# Designing a minibinder against a MerR-type domain

The target is an HTH merR-type domain-containing protein from Bacillota, and the sequence used here may be just one domain of it. Its site includes a helical stretch with His22, Thr23, Arg25, Tyr26, Asp29 and Met30, preceded by Glu18, Leu19 and Ser20 in a loop. A second patch runs from Arg61 to Lys71, and Lys101 lies further along the chain.

All structures and binding outcomes here are computed, and none comes from an assay. Each variant makes one or two swaps in the incumbent, the best design so far, beginning with a 93-residue minibinder.

Target sequence: MKGVTNIYSIKEAATITELSEHTIRYYTDMGLVPSLIRDKNNRRVFNQTSINWLTGIKNLRETGMSLEAIKHYISLCLLGDSTIKERADIIQSQKEKALVKLTEAQKRVAYLEKKSNTYQELINQKTASNDPLNPATWEEEAVLRNRT

Starting binder: LEFILAFLRYLEEIEDPEEAAEFVLDLFSGDPDRYGTLLDDFEYVYRHSPVSDREKEIIERIREILEEFLESGDMSLEDLAEALKEYFEERQQ

Predicted structure:
Amino acid sequence: MKGVTNIYSIKEAATITELSEHTIRYYTDMGLVPSLIRDKNNRRVFNQTSINWLTGIKNLRETGMSLEAIKHYISLCLLGDSTIKERADIIQSQKEKALVKLTEAQKRVAYLEKKSNTYQELINQKTASNDPLNPATWEEEAVLRNRT
Amino acid sequence: LEFILAFLRYLEEIEDPEEAAEFVLDLFSGDPDRYGTLLDDFEYVYRHSPVSDREKEIIERIREILEEFLESGDMSLEDLAEALKEYFEERQQ
């Protein structure tokens, strides 16, 4: 019967999804969790499907989708196979946006990696009299040149 | 629109400042570049929807805190959470 199906309270769902209980109430009341069930005391009861919906919302939010767009996407899921193409197009669009941000982050990491490697070389040599990464040493060198 | 209005109503019902800050951060979690778009949605609601004076004040203060976060470049997410918590603590008085 239900002996193998996990049932979670809202506190357990919050722990699993890393969402606050308030956020889970908000999402469920806005109709974003179609599989939500309430017990005889009107408490929200979450099964694995409900947890998967919440985790999906969190992941889509992290890609920048609005809650309205997410509700639309969920409504397409509920219509079944007739919407597979439209759902795929939505996901592809979010993937492309995420790839752009990944590329920009990789550029920043590459810049910092070069700078970090140069500092590691300076540290390994114990001393740097003309630090190429520190514009302040260029000024000090100019002052010393003027004294001579 | 409907989501922003509902969000404000839920936020007003949260008595614990730390829980209120956590609720706001959940909405703004993810890419900081998205904060501006979300703040534009709040501004639209501020201007064109029947929101209470309390809700208008909340929108104004969240905008100020998030704009400071975006401008500073030095604020961590923990610093942002503390700033939000401090605002909601002030609201309790």

## 1. Binder positions 3 and 34

Basically, lysine in place of Phe3 and aspartate in place of Arg34 push predicted binding far downward. Phe3, in the binder's first helix, rests against the target's Met30, Leu32, Leu67, Glu68 and Lys71, while Arg34 lies near the like-charged target Arg61. The variant cannot be placed reliably on the target. A charge in Phe3's largely greasy surroundings is a plausible cause, though the swaps are not separated. The starting design stays.

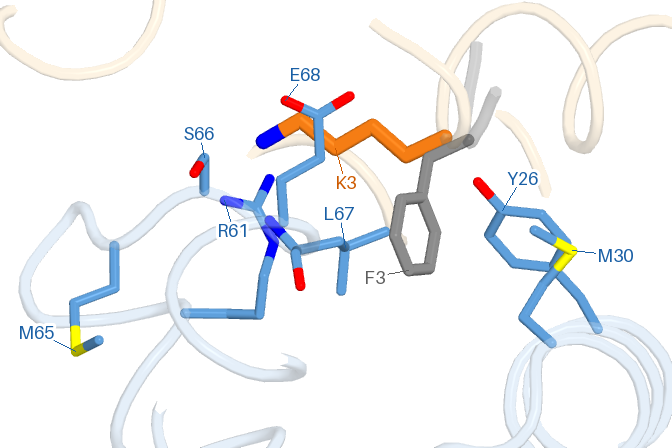
Lysine in place of Phe3, laid onto the earlier design's pose near target Tyr26, Met30 and Leu67, with the old side chain gray, the new one orange and target residues blue. Only one of the repeated predictions is pictured each time, with dashes for its possible hydrogen bonds; the text goes by what most predictions agree on, which may be fewer bonds.

## 2. Binder position 19

Put simply, phenylalanine in place of Glu19 is predicted to make the binder stick less tightly. The glutamate, in the second helix, both touches and hydrogen-bonds to target His22. Phenylalanine keeps only the touch. The lost bond probably outweighs new contacts from binder Ser29 to target Arg61 and Glu62, and the swap is dropped.

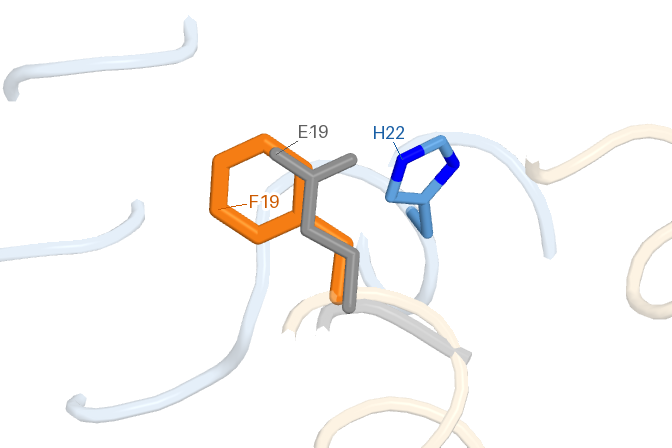
Phenylalanine in place of Glu19, beside target His22.

## 3. Binder position 27

Per the model, lysine in place of Leu27 probably lowers affinity sharply. This second-helix leucine hydrogen-bonds through its backbone to target Arg61, and with lysine no dependable binding arrangement emerges. Lysine has the same backbone, so the likely trouble is its positive charge near that arginine. Leucine stays.

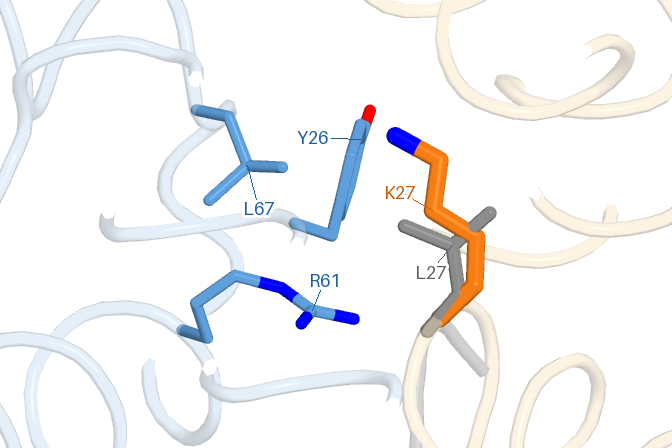
Lysine in place of Leu27, with target Tyr26, Arg61 and Leu67.

## 4. Binder positions 31 and 34

Basically, asparagine in place of both Asp31 and Arg34 pushes predicted binding upward. Binder loop position 31 trades a salt bridge with target Lys101 for contact with target Glu62 and a hydrogen bond to its backbone. Position 34, in the third helix, no longer holds a positive charge near target Arg61 and instead bonds to that residue's backbone. Binder Ser29 also gains contact with Arg61 and Glu62.

Neutral amides seem to suit this patch of mixed charge, though neither swap can take the credit alone. This variant becomes the incumbent.

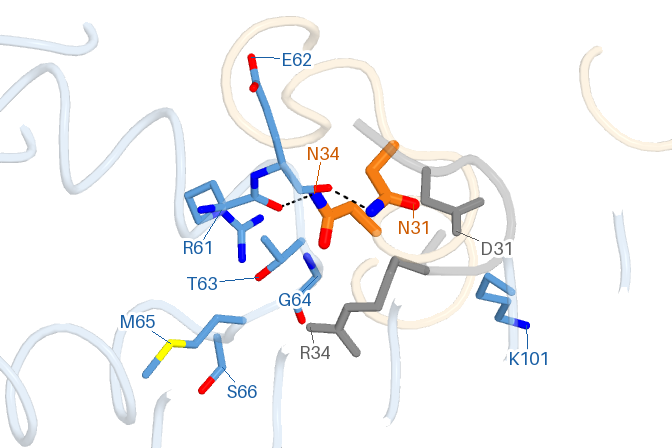
Asparagine in place of Asp31 and Arg34, with target Arg61, Glu62, Gly64 and Lys101.

## 5. Binder position 14

Put simply, lysine in place of Ile14 is expected to make the binder stick far less tightly. The isoleucine sits in a loop and leans on target His22, whereas the variant has no trustworthy placement. A branched, nonpolar side chain may cover the histidine ring better than a flexible, charged one, though one contact hardly explains so large a drop. Ile14 is kept.

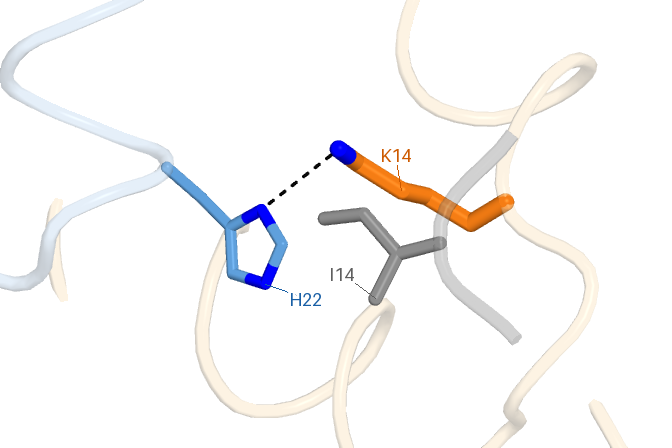
Lysine in place of Ile14, beside target His22.

## 6. Binder positions 7 and 10

Per the model, lysine in place of Phe7 and valine in place of Tyr10 probably cut affinity severely. Both original rings extend from the first helix onto target Tyr26, and Tyr10 also touches target Arg25 and hydrogen-bonds to target Asp29. Without them, the complex becomes uncertain. Losing aromatic cover for Tyr26 is a reasonable explanation, but the blame cannot be divided. The incumbent stands.

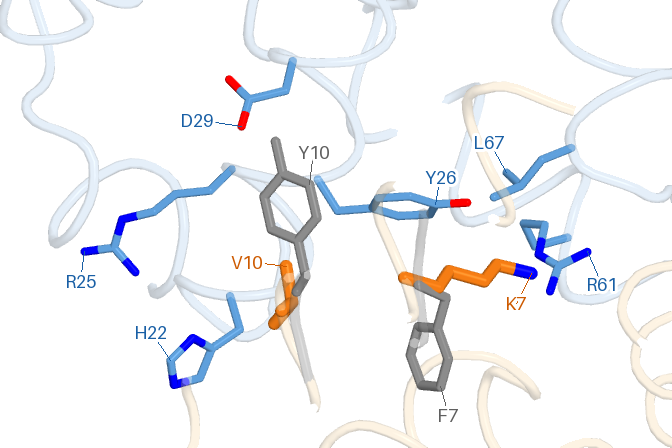
Lysine in place of Phe7 and valine in place of Tyr10, with target Arg25, Tyr26 and Asp29.

## 7. Binder position 27

Basically, valine in place of Leu27 pushes predicted binding upward. Valine keeps the backbone hydrogen bond to target Arg61 and adds contact with target Tyr26. Taken with the lysine result, this suggests that the position suits a compact, nonpolar side chain that can nestle against the ring. Valine joins the two asparagines in the new incumbent.

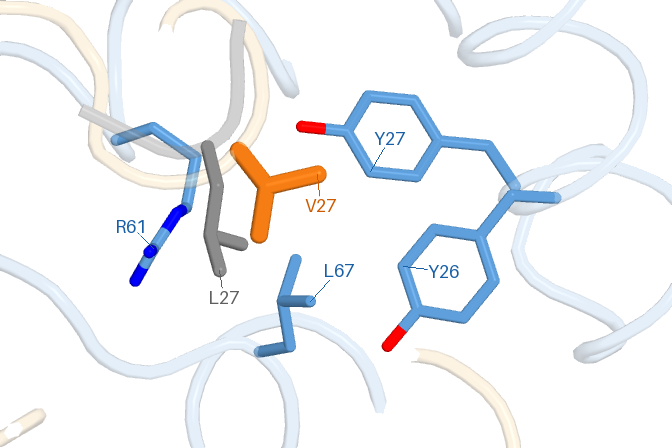
Valine in place of Leu27, with target Tyr26, Tyr27, Arg61 and Leu67.

## 8. Binder position 19

Put simply, tryptophan in place of Glu19 makes the binder stick far less tightly in the prediction. Like phenylalanine, it touches target His22 but loses the hydrogen bond. Both results suggest that a polar partner matters more here than ring surface, although the contacts do not show why this loss is so large. Glu19 stays.

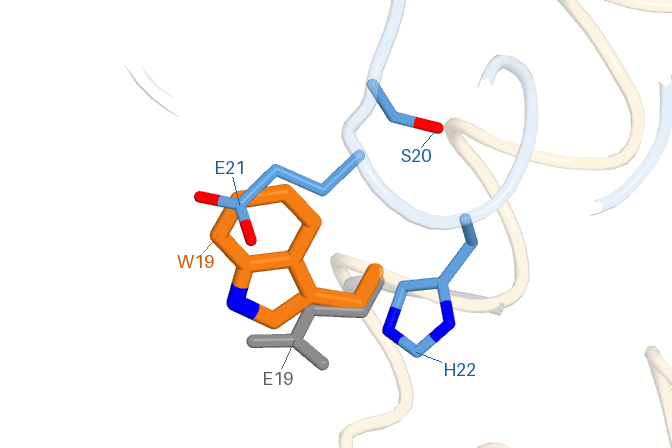
Tryptophan in place of Glu19, with target Ser20, Glu21 and His22.

## 9. Binder position 28

Per the model, arginine in place of Phe28 probably lowers affinity. The second-helix phenylalanine only grazes target Arg61, while arginine brings a like charge close to it. Repulsion is the natural inference, echoing lysine at binder position 27. The swap is discarded.

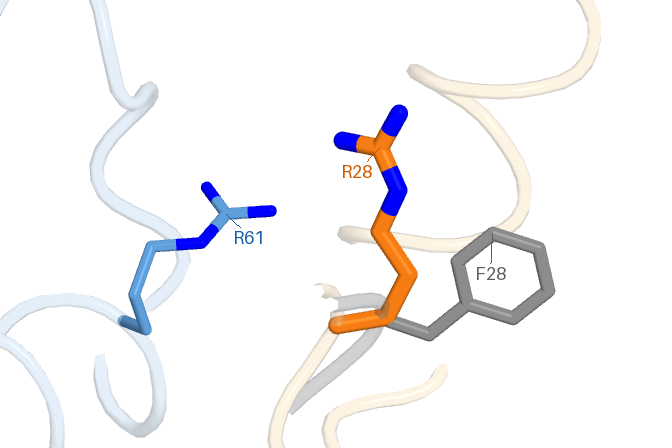
Arginine in place of Phe28, beside target Arg61.

## 10. Binder positions 22 and 29

Basically, lysine in place of Glu22 and glycine in place of Ser29 push predicted binding upward. The lysine, in the second helix, keeps the glutamate's contact with target Ser20 and adds a hydrogen bond to the backbone of target Glu18. In the binder's loop, Ser29 has no lasting target contact by this stage. Glycine just brushes target Glu62, and neighboring binder Gly30 gains a backbone hydrogen bond to that glutamate.

Lysine's hydrogen-bond donor, a more flexible loop or both could be responsible. The pair is carried into the new incumbent.

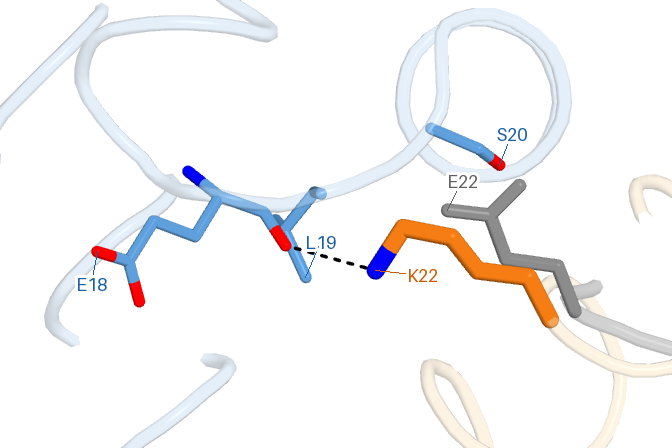
Lysine in place of Glu22, with target Glu18, Leu19 and Ser20.

## 11. Binder positions 6 and 41

Put simply, glycine in place of Ala6 and glutamate in place of Asp41 are predicted to loosen the binder's hold. Ala6 fits against target Tyr26 and Met30, which glycine scarcely reaches, and glycine also tends to destabilize helices. In the third helix, Asp41 has no regular partner, but the longer glutamate approaches the like-charged target Glu68. Either could hurt, despite a few new contacts elsewhere. Neither is kept.

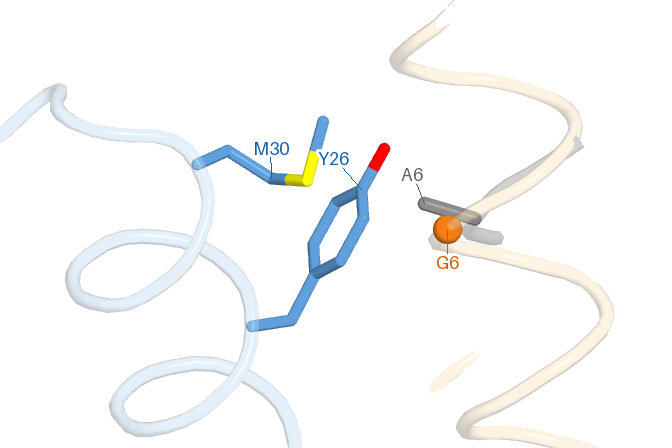
Glycine in place of Ala6, with target Tyr26 and Met30.

## 12. Binder positions 28 and 77

Per the model, leucine in place of Phe28 and aspartate in place of Leu77 probably leave affinity about the same. Leucine skims target Arg61 as phenylalanine does, and position 77, in the fifth helix, makes no consistent target contact either way. Binder Asn31 and Asn34 gain contacts while binder Gly30 loses its bond to target Glu62. The arginine's problem at position 28 thus looks like charge rather than the missing ring. The incumbent remains.

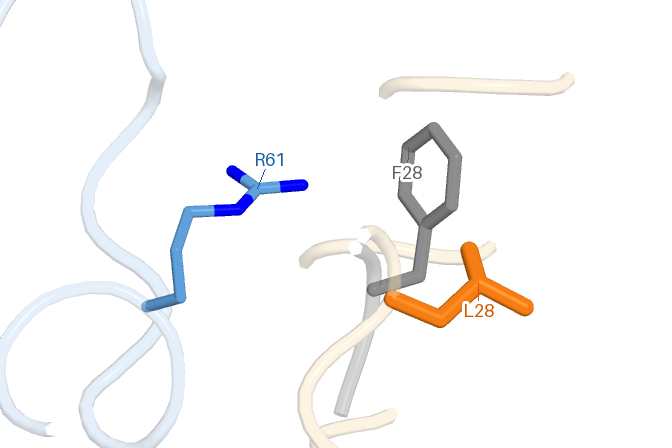
Leucine in place of Phe28, beside target Arg61.

## 13. Binder positions 3 and 31

Basically, asparagine in place of Phe3 and leucine in place of Asn31 push predicted binding steeply downward, leaving no credible bound structure. The first swap removes the ring lying against target Met30, Leu32 and Leu67. The second removes the amide that bonds to the backbone of target Glu62. Both variants lacking Phe3 fare very poorly, which points to that ring, but each carries a second swap. Both original residues stay.

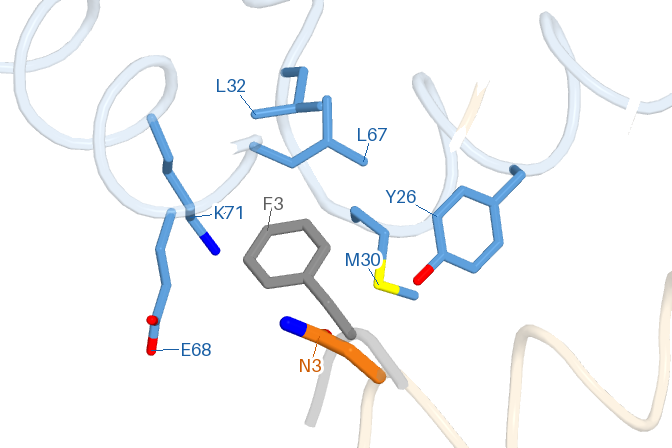
Asparagine in place of Phe3, with target Tyr26, Met30, Leu32 and Leu67.

## 14. Binder positions 10 and 17

Put simply, glutamate in place of Tyr10 and alanine in place of Pro17 are expected to make the binder stick less tightly. The glutamate forms a salt bridge with target Arg25 and a hydrogen bond with target His22. However, it gives up contact with target Tyr26 and sits near the like-charged target Asp29, to which tyrosine hydrogen-bonds. Binder Glu19 also loses its hold on His22.

These losses seem to outweigh the gains. Position 17 has no steady contact before or after, but an effect on the binder's shape cannot be excluded. The pair is dropped.

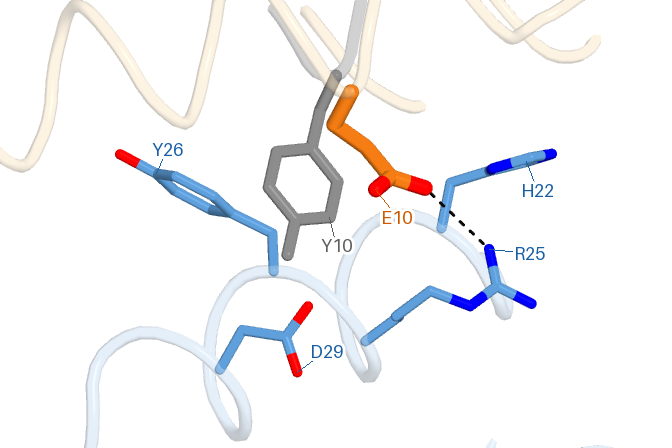
Glutamate in place of Tyr10, with target His22, Arg25, Tyr26 and Asp29.

## 15. Binder position 37

Per the model, glutamate in place of Thr37 probably lowers affinity. Neither side chain at this third-helix position keeps in touch with the target. Binder Asn34 loses its bond to the backbone of target Arg61 but reaches target Gly64, and binder Phe28 gains a backbone bond to Arg61. These shifts do not clearly explain the result. Thr37 stays.

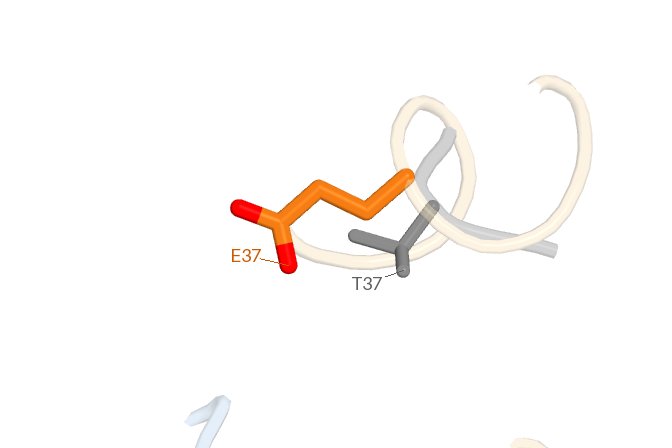
Glutamate in place of Thr37, with no target residue close enough to draw.

## The best design and what the target favors

Variant 10 is the best overall, carrying Lys22, Val27, Gly29, Asn31 and Asn34. It is predicted to bind far better than the start, with a confidently modelled interface.

Final binder: LEFILAFLRYLEEIEDPEEAAKFVLDVFGGNPDNYGTLLDDFEYVYRHSPVSDREKEIIERIREILEEFLESGDMSLEDLAEALKEYFEERQQ

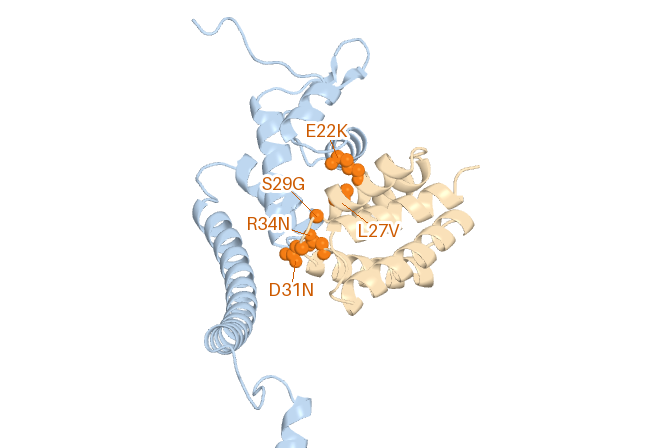
The final complex, with the target pale blue, the binder pale orange and side chains that differ from the start as orange spheres.

The predictions favor nonpolar cover for target Tyr26 and Met30, supplied by binder Phe3, Ala6, Phe7, Tyr10 and a compact Val27. Much of this evidence comes from paired swaps. At target His22, they favor nonpolar Ile14 alongside hydrogen-bonding Glu19. Binder Phe23, Asp26 and Asp33 also make contacts, but their importance is untested.

Around the edges, the predictions favor side chains that bond to the target's backbone: Lys22, together with Gly29, to reach target Glu18, and the paired Asn31 and Asn34 to reach target Glu62 and Arg61. They argue against positive charge near target Arg61, lysine at binder position 14, bulky rings at position 19, glutamate at position 37, and stripping the aromatic side chains from the first helix.